The binder covers a mostly helical surface of its target, where nonpolar side chains lie among charged and polar ones. That target is a MarR family winged helix-turn-helix transcriptional regulator from Mycobacteroides abscessus, possibly one domain of the full protein. All structures and binding effects described here are computed predictions, not experimental measurements.

Target sequence: MNDVRQTERADLPVAWLLELLGNNLRGLMDEALRELGLSPTEFVCLMLLDAQPGLSSSALAREAAVSCQTIDQTVQGLEDSGMVNGRTSKLVRPTALSLKGRRYLRQAQRKIVAAERAATVNLTARERKKLKHMLAQSISADVAGNSIGKLDDG

The starting binder, a 65-residue minibinder and the initial lead: SLMMFLLYLYIRITQIKDPKKKLRSAQDLLAYAQFIAKNTKDKQVKKSAKAHTRFIKRYIKKLQQ

The two are predicted to dock like this:
Amino acid sequence: MNDVRQTERADLPVAWLLELLGNNLRGLMDEALRELGLSPTEFVCLMLLDAQPGLSSSALAREAAVSCQTIDQTVQGLEDSGMVNGRTSKLVRPTALSLKGRRYLRQAQRKIVAAERAATVNLTARERKKLKHMLAQSISADVAGNSIGKLDDG
Amino acid sequence: SLMMFLLYLYIRITQIKDPKKKLRSAQDLLAYAQFIAKNTKDKQVKKSAKAHTRFIKRYIKKLQQ
Repeated sequence: MNDVRQTERADLPVAWLLELLGNNLRGLMDEALRELGLSPTEFVCLMLLDAQPGLSSSALAREAAVSCQTIDQTVQGLEDSGMVNGRTSKLVRPTALSLKGRRYLRQAQRKIVAAERAATVNLTARERKKLKHMLAQSISADVAGNSIGKLDDG
Repeated sequence: SLMMFLLYLYIRITQIKDPKKKLRSAQDLLAYAQFIAKNTKDKQVKKSAKAHTRFIKRYIKKLQQ
């Protein structure tokens, strides 16, 4: 009864297939973080601190686009797990990645990148390259006026 | 979340070995974040896209040094 779902998916419009693949990819990325015990917000904070060491809590909240309360809770959790260096000064909290935090971030980055490959695990490397090329060719100048969709045929 | 996805795209750009292609791709990501910020009706999505615009601009500055 439901054994033909793979064939029926191939009949779906391209836009729907892209949405389904995108949802699957996001789920795999979330799972990759969960395996490391990192929430998405924790990952964002580690990325921001790696790029700009010493960001204040208010700057982190702005750059992560979340509330200050969320950042305070997130940074506290990262400090408790040893991923960011703690300070004794209560008035100033320049947050920086510890060595453990940097190693964990690199591990998380590797897992998230691997999640993209996992989302297309049923494709060969050649098929994945072809898919990527066809998607790139289908992208034209967007409504923002950029010519990012123009490709060389080489 | 949008922020996590935009940061994923950034990670992939940092892995590009050709410096000219890396810079071009970073500029494309900037344009993408700016497009989202301009066209979205969702306030949270807009905040995330604007934040990433600032993040990517800083990265592009580093690549050009």

Binder A31, in helix 2, only grazes target N146. In the model, does A31Q tighten or loosen the complex?

Prediction: Neither to any clear degree, so the starting binder remains the current lead. Q31 just brushes target G145, and binder R54 gains a hydrogen bond to the backbone of target R62, with no evident benefit.

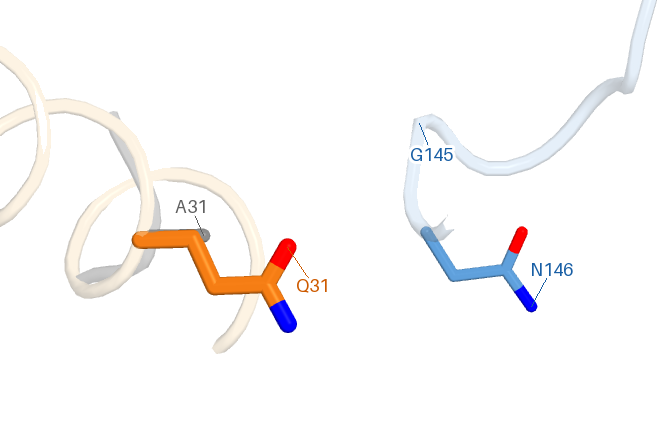
A31Q near target G145 and N146, with the old side chain in gray, the new one in orange and target residues in blue. The close-ups each come from a single predicted structure, whose polar contacts are dashed; the text counts only contacts that most of the models share.

Binder M4, in helix 1, rests against target L33, P40 and F43, while T53, in helix 3, has no lasting contact. How does M4I/T53I compare with the current lead?

Prediction: It probably outperforms it, and becomes the current lead. I4 keeps the same three partners and I53 finds none. A less flexible, branched side chain may suit the nonpolar patch at position 4, but neither replacement is tested alone, so neither can take the credit.

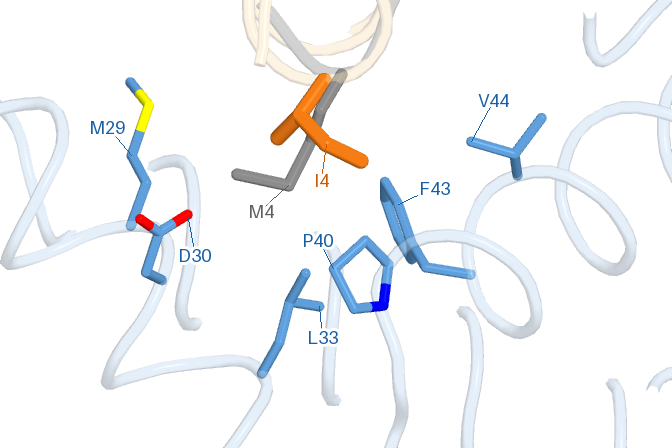
M4I among target L33, P40, F43 and neighbouring residues.

Binder T40 lies in a loop and does not engage the target. Is T40S expected to harm binding?

Prediction: No, it is about neutral and is not kept. Serine also stays clear of the target, so the lost methyl group seems to matter little.

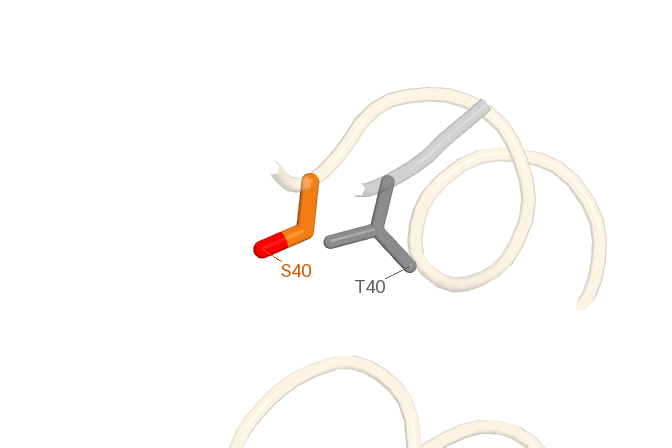
T40S, with no target residue close enough to be drawn.

Binder R12, in helix 1, leans on target V113 and forms a salt bridge with target E116. In modelled binding, is R12W an improvement or a regression?

Prediction: A regression, so arginine stays. W12 holds no stable contact with the target. The likely cost is giving up both the charge pair and the packing with nothing in return.

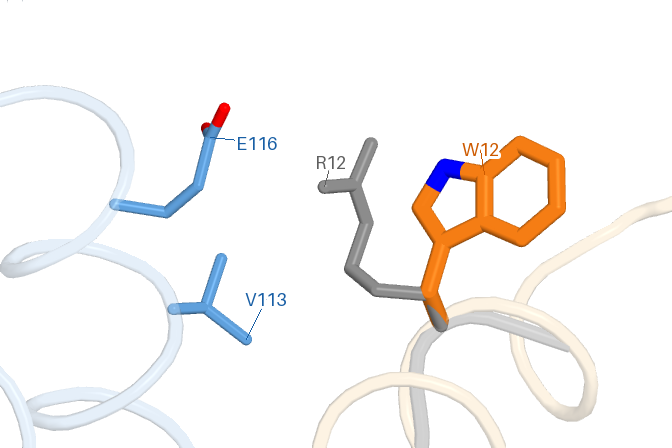
R12W beside target V113 and E116.

Binder Y8, in helix 1, packs against target M29, I112, V113 and E116, and hydrogen-bonds to E116. Is the Y8I design predicted to bind more strongly?

Prediction: No, it appears to bind far more weakly and is discarded. The model cannot place this binder reliably. Isoleucine lacks both the broad ring and the hydroxyl, which suggests that hydrophobicity alone is not enough here.

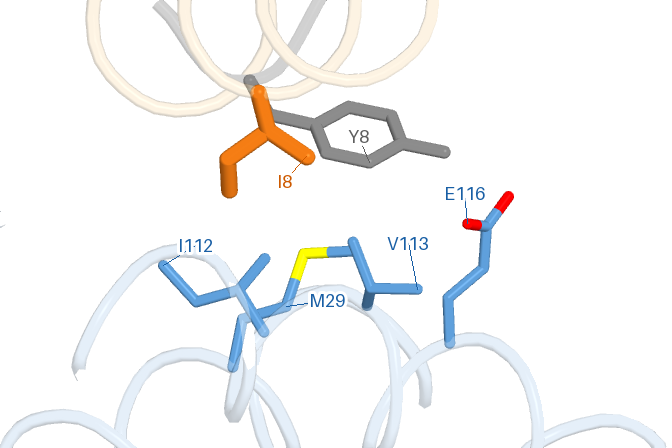
Y8I with target M29, I112, V113 and E116.

Binder I11, in helix 1, contacts target M47 and Q109. Binder R54, in helix 3, forms a salt bridge with target E63 and lies against the like-charged target R62. Does I11V/R54G affect modelled binding?

Prediction: It seems to: binding weakens sharply, and the current lead stands. No dependable complex emerges. Valine shortens a packing side chain, while glycine removes a salt bridge and tends to destabilize helices. Either or both could be responsible.

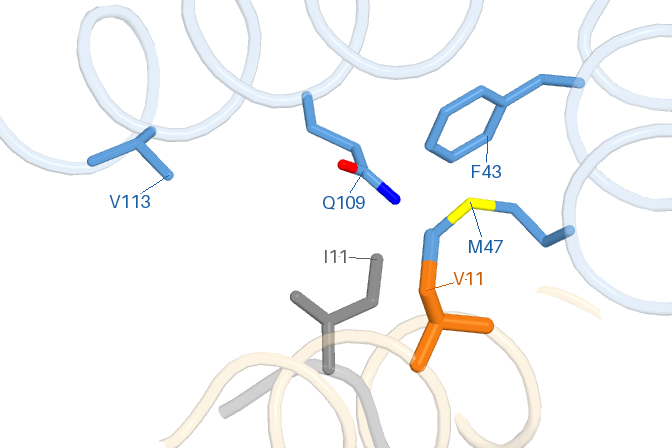
I11V near target F43, M47, Q109 and V113.

Binder Q44, in helix 3, hydrogen-bonds to the backbone of target A65, a loop residue. Does Q44I make the modelled complex tighter or looser?

Prediction: Looser, so glutamine is retained. I44 makes no persistent contact. Its hydrocarbon side chain cannot hydrogen-bond to the loop, which probably explains the loss.

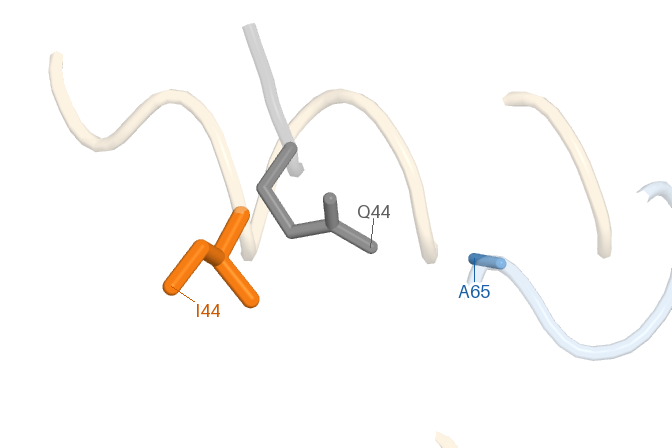
Q44I next to target A65.

In the current lead, binder R12 still touches target V113 and pairs with target E116. How does R12Y measure up?

Prediction: It probably underperforms the current lead and is set aside. In this design Y12 settles on no target residue, so the salt bridge appears to be lost without compensation.

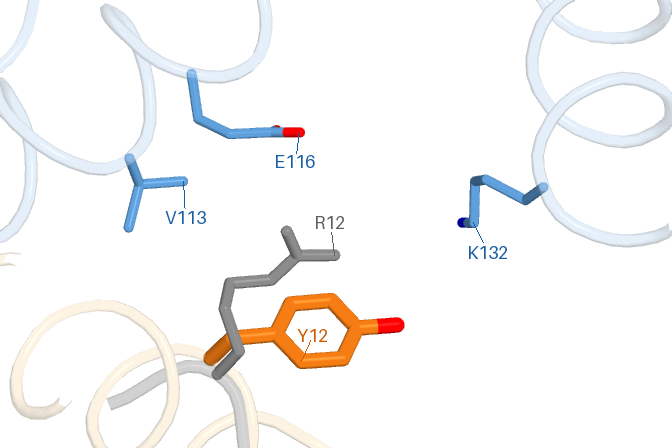
R12Y with target V113, E116 and K132.

Binder K38, in helix 2, has no regular partner on the target. Is K38Q deleterious to predicted binding?

Prediction: No, it is roughly neutral, and the current lead is unchanged. Q38 has no partner either, so the positive charge seems dispensable.

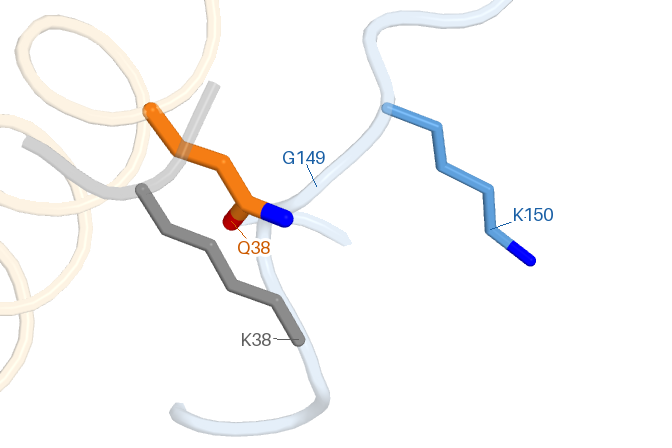
K38Q near target G149 and K150.

K38D reverses the charge at that same unengaged binder position. Is it a modelled improvement or a regression?

Prediction: Neither; it performs on par and is not adopted. D38 forms no steady contact. With positive, neutral and negative side chains faring alike, this position appears to contribute little to the interface.

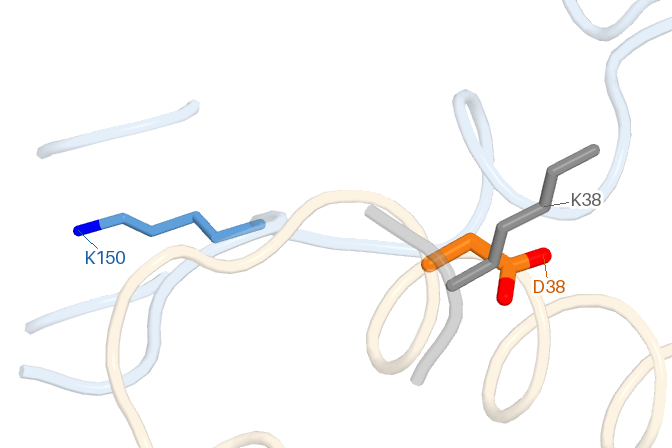
K38D near target K150.

Binder F55, in helix 3, sits against target L48 and A51. Is the F55V design expected to bind more strongly?

Prediction: No, it appears much weaker, and phenylalanine stays. The binder no longer takes up a credible pose. Valine is probably too short to cover the nonpolar spot that the ring reaches.

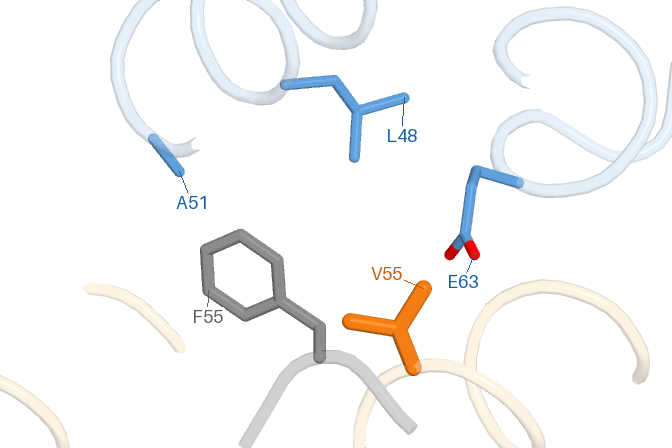
F55V with target L48, A51 and E63.

Binder S48, in helix 3, makes only glancing contact with target A65. Does S48E change binding in the model?

Prediction: It seems to: binding improves, and the current lead now carries M4I/S48E/T53I. E48 packs against target A65. No salt bridge appears, so the gain may come from the longer side chain's reach, or from glutamate's greater preference for helices.

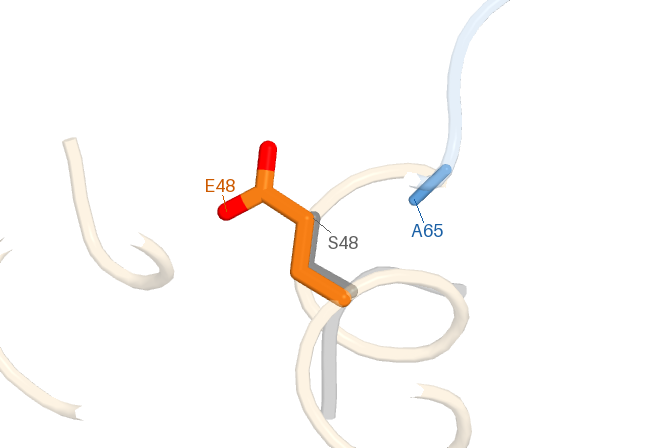
S48E beside target A65.

Binder A51, in helix 3, lies against target E63. Does A51R tighten or loosen the computed complex?

Prediction: It loosens it greatly and is dropped. The model finds no trustworthy arrangement of the two proteins. Although arginine could in principle pair with glutamate, there is probably too little room for it where the helix meets the target.

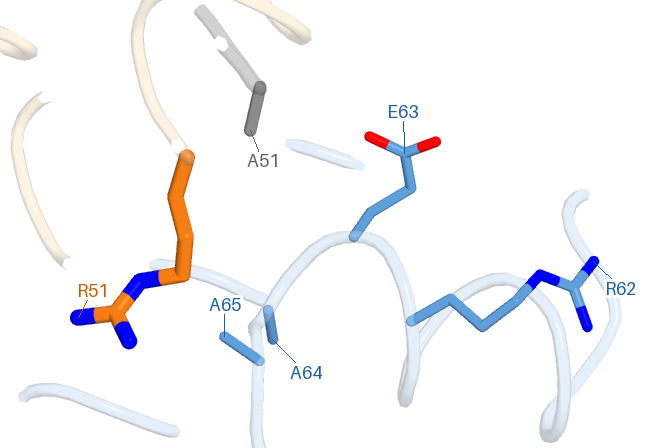
A51R near target R62, E63, A64 and A65.

With E48 now in the binder, R12 keeps its contact with target V113 and its salt bridge to target E116. How does R12Y compare with this current lead?

Prediction: It probably outperforms it, and R12Y is carried forward. The binder shifts its pose, and Y12 packs against target I112, V113 and E116, hydrogen-bonding to the backbone of I112 and E116. Binder Y8 loses its hydrogen bond to target E116, but binder F5 and Y8 now touch target R26, as does the backbone of binder S1 through a hydrogen bond.

The earlier R12Y design differs only in having serine at position 48, and the contacts do not explain how that change in another helix reverses the result. An aromatic residue at position 12 seems to pay off only when the pose lets it settle onto the target.

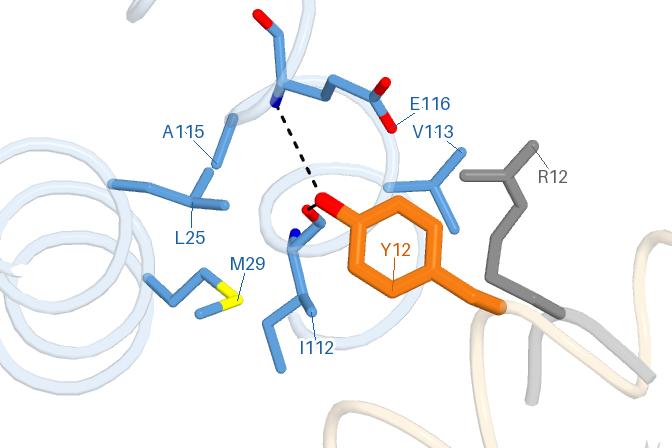
R12Y among target M29, I112, V113, A115 and E116.

Binder F55 still rests on target L48 and A51, and F55Y adds just a hydroxyl to its ring. Is that predicted to be deleterious?

Prediction: Yes, severely, so the current lead holds. Y55 keeps both partners and adds target M47, and binder Y8 and I11 gain contact with target V113. However, binder S1 and Y8 lose target R26, and Y8 loses a hydrogen bond to target D30. The hydroxyl may fit poorly in this nonpolar spot and displace the binder. Together with F55V, this suggests that both size and nonpolar character matter.

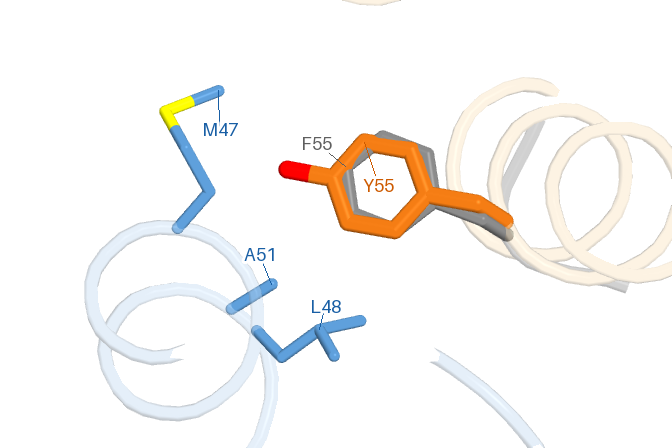
F55Y against target M47, L48 and A51.

Binder S1, at the start of the chain, hydrogen-bonds through its backbone to target R26, while F35, in helix 2, has no firm contact. Is S1Q/F35V an improvement or a regression in the model?

Prediction: Neither; it is about level with the current lead and is not kept. Q1 skims target V44 and A64, and V35 skims target G149. The bond from position 1 to R26 may be expendable, though the two replacements could offset each other.

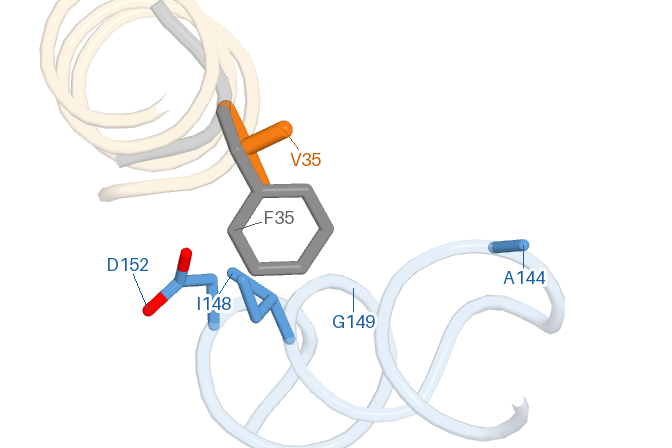
F35V near target A144, I148, G149 and D152.

Binder A51 remains against target E63. Is the A51H design predicted to bind more strongly?

Prediction: No, it appears to bind far more weakly, and alanine stays. No convincing pose is found. Histidine and arginine differ in shape and charge but are both much larger than alanine, which points to crowding.

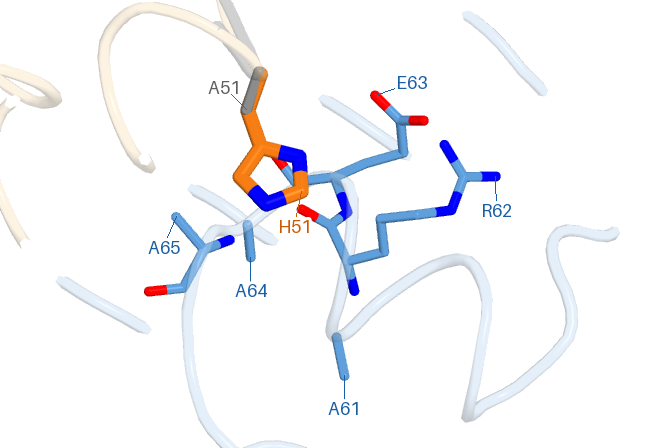
A51H laid onto the earlier design's pose, near target R62, E63, A64 and A65.

The best design overall carries M4I/R12Y/S48E/T53I. It is predicted to bind far better than the starting binder, and its interface is modelled with confidence.

Final sequence: SLMIFLLYLYIYITQIKDPKKKLRSAQDLLAYAQFIAKNTKDKQVKKEAKAHIRFIKRYIKKLQQ

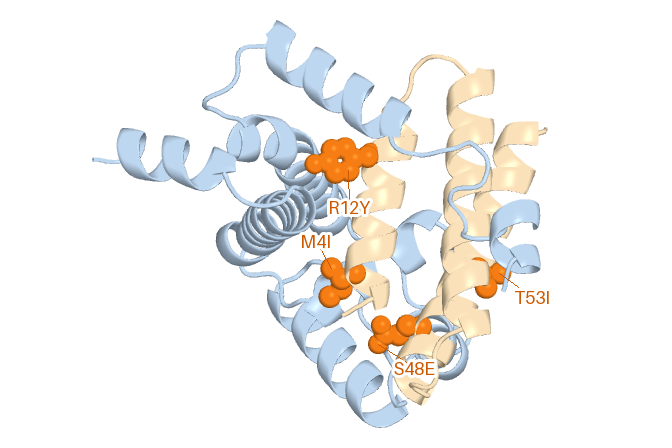
The whole final complex, with the target in pale blue, the binder in pale orange and side chains that differ from the start as orange spheres.

The predictions favor a binder that meets this target with helices 1 and 3. In helix 1, nonpolar M3, I4, L7 and I11 cover the patch around target P40, F43, V44 and M47, though their individual contributions are not isolated. Position 8 favors tyrosine over isoleucine, its ring spanning target M29, L33, F43 and I112 and its hydroxyl able to bond to target D30. Position 12 favors a side chain that engages target V113 and E116: arginine through a salt bridge or, with E48 present, tyrosine through packing and backbone hydrogen bonds.

In helix 3, the predictions favor a hydrogen-bonding glutamine at 44 and glutamate at 48 beside target A65, a small alanine at 51, and phenylalanine at 55 on target L48 and A51. Binder R54 and R58 supply salt bridges to target E63, although neither is tested alone. Binder positions 31, 38 and 40 tolerate the replacements tried. The models argue against bulk at 51, a smaller or more polar side chain at 55, isoleucine at 8 or 44, the I11V/R54G pair, and giving up the salt bridge at 12 without new contacts to replace it.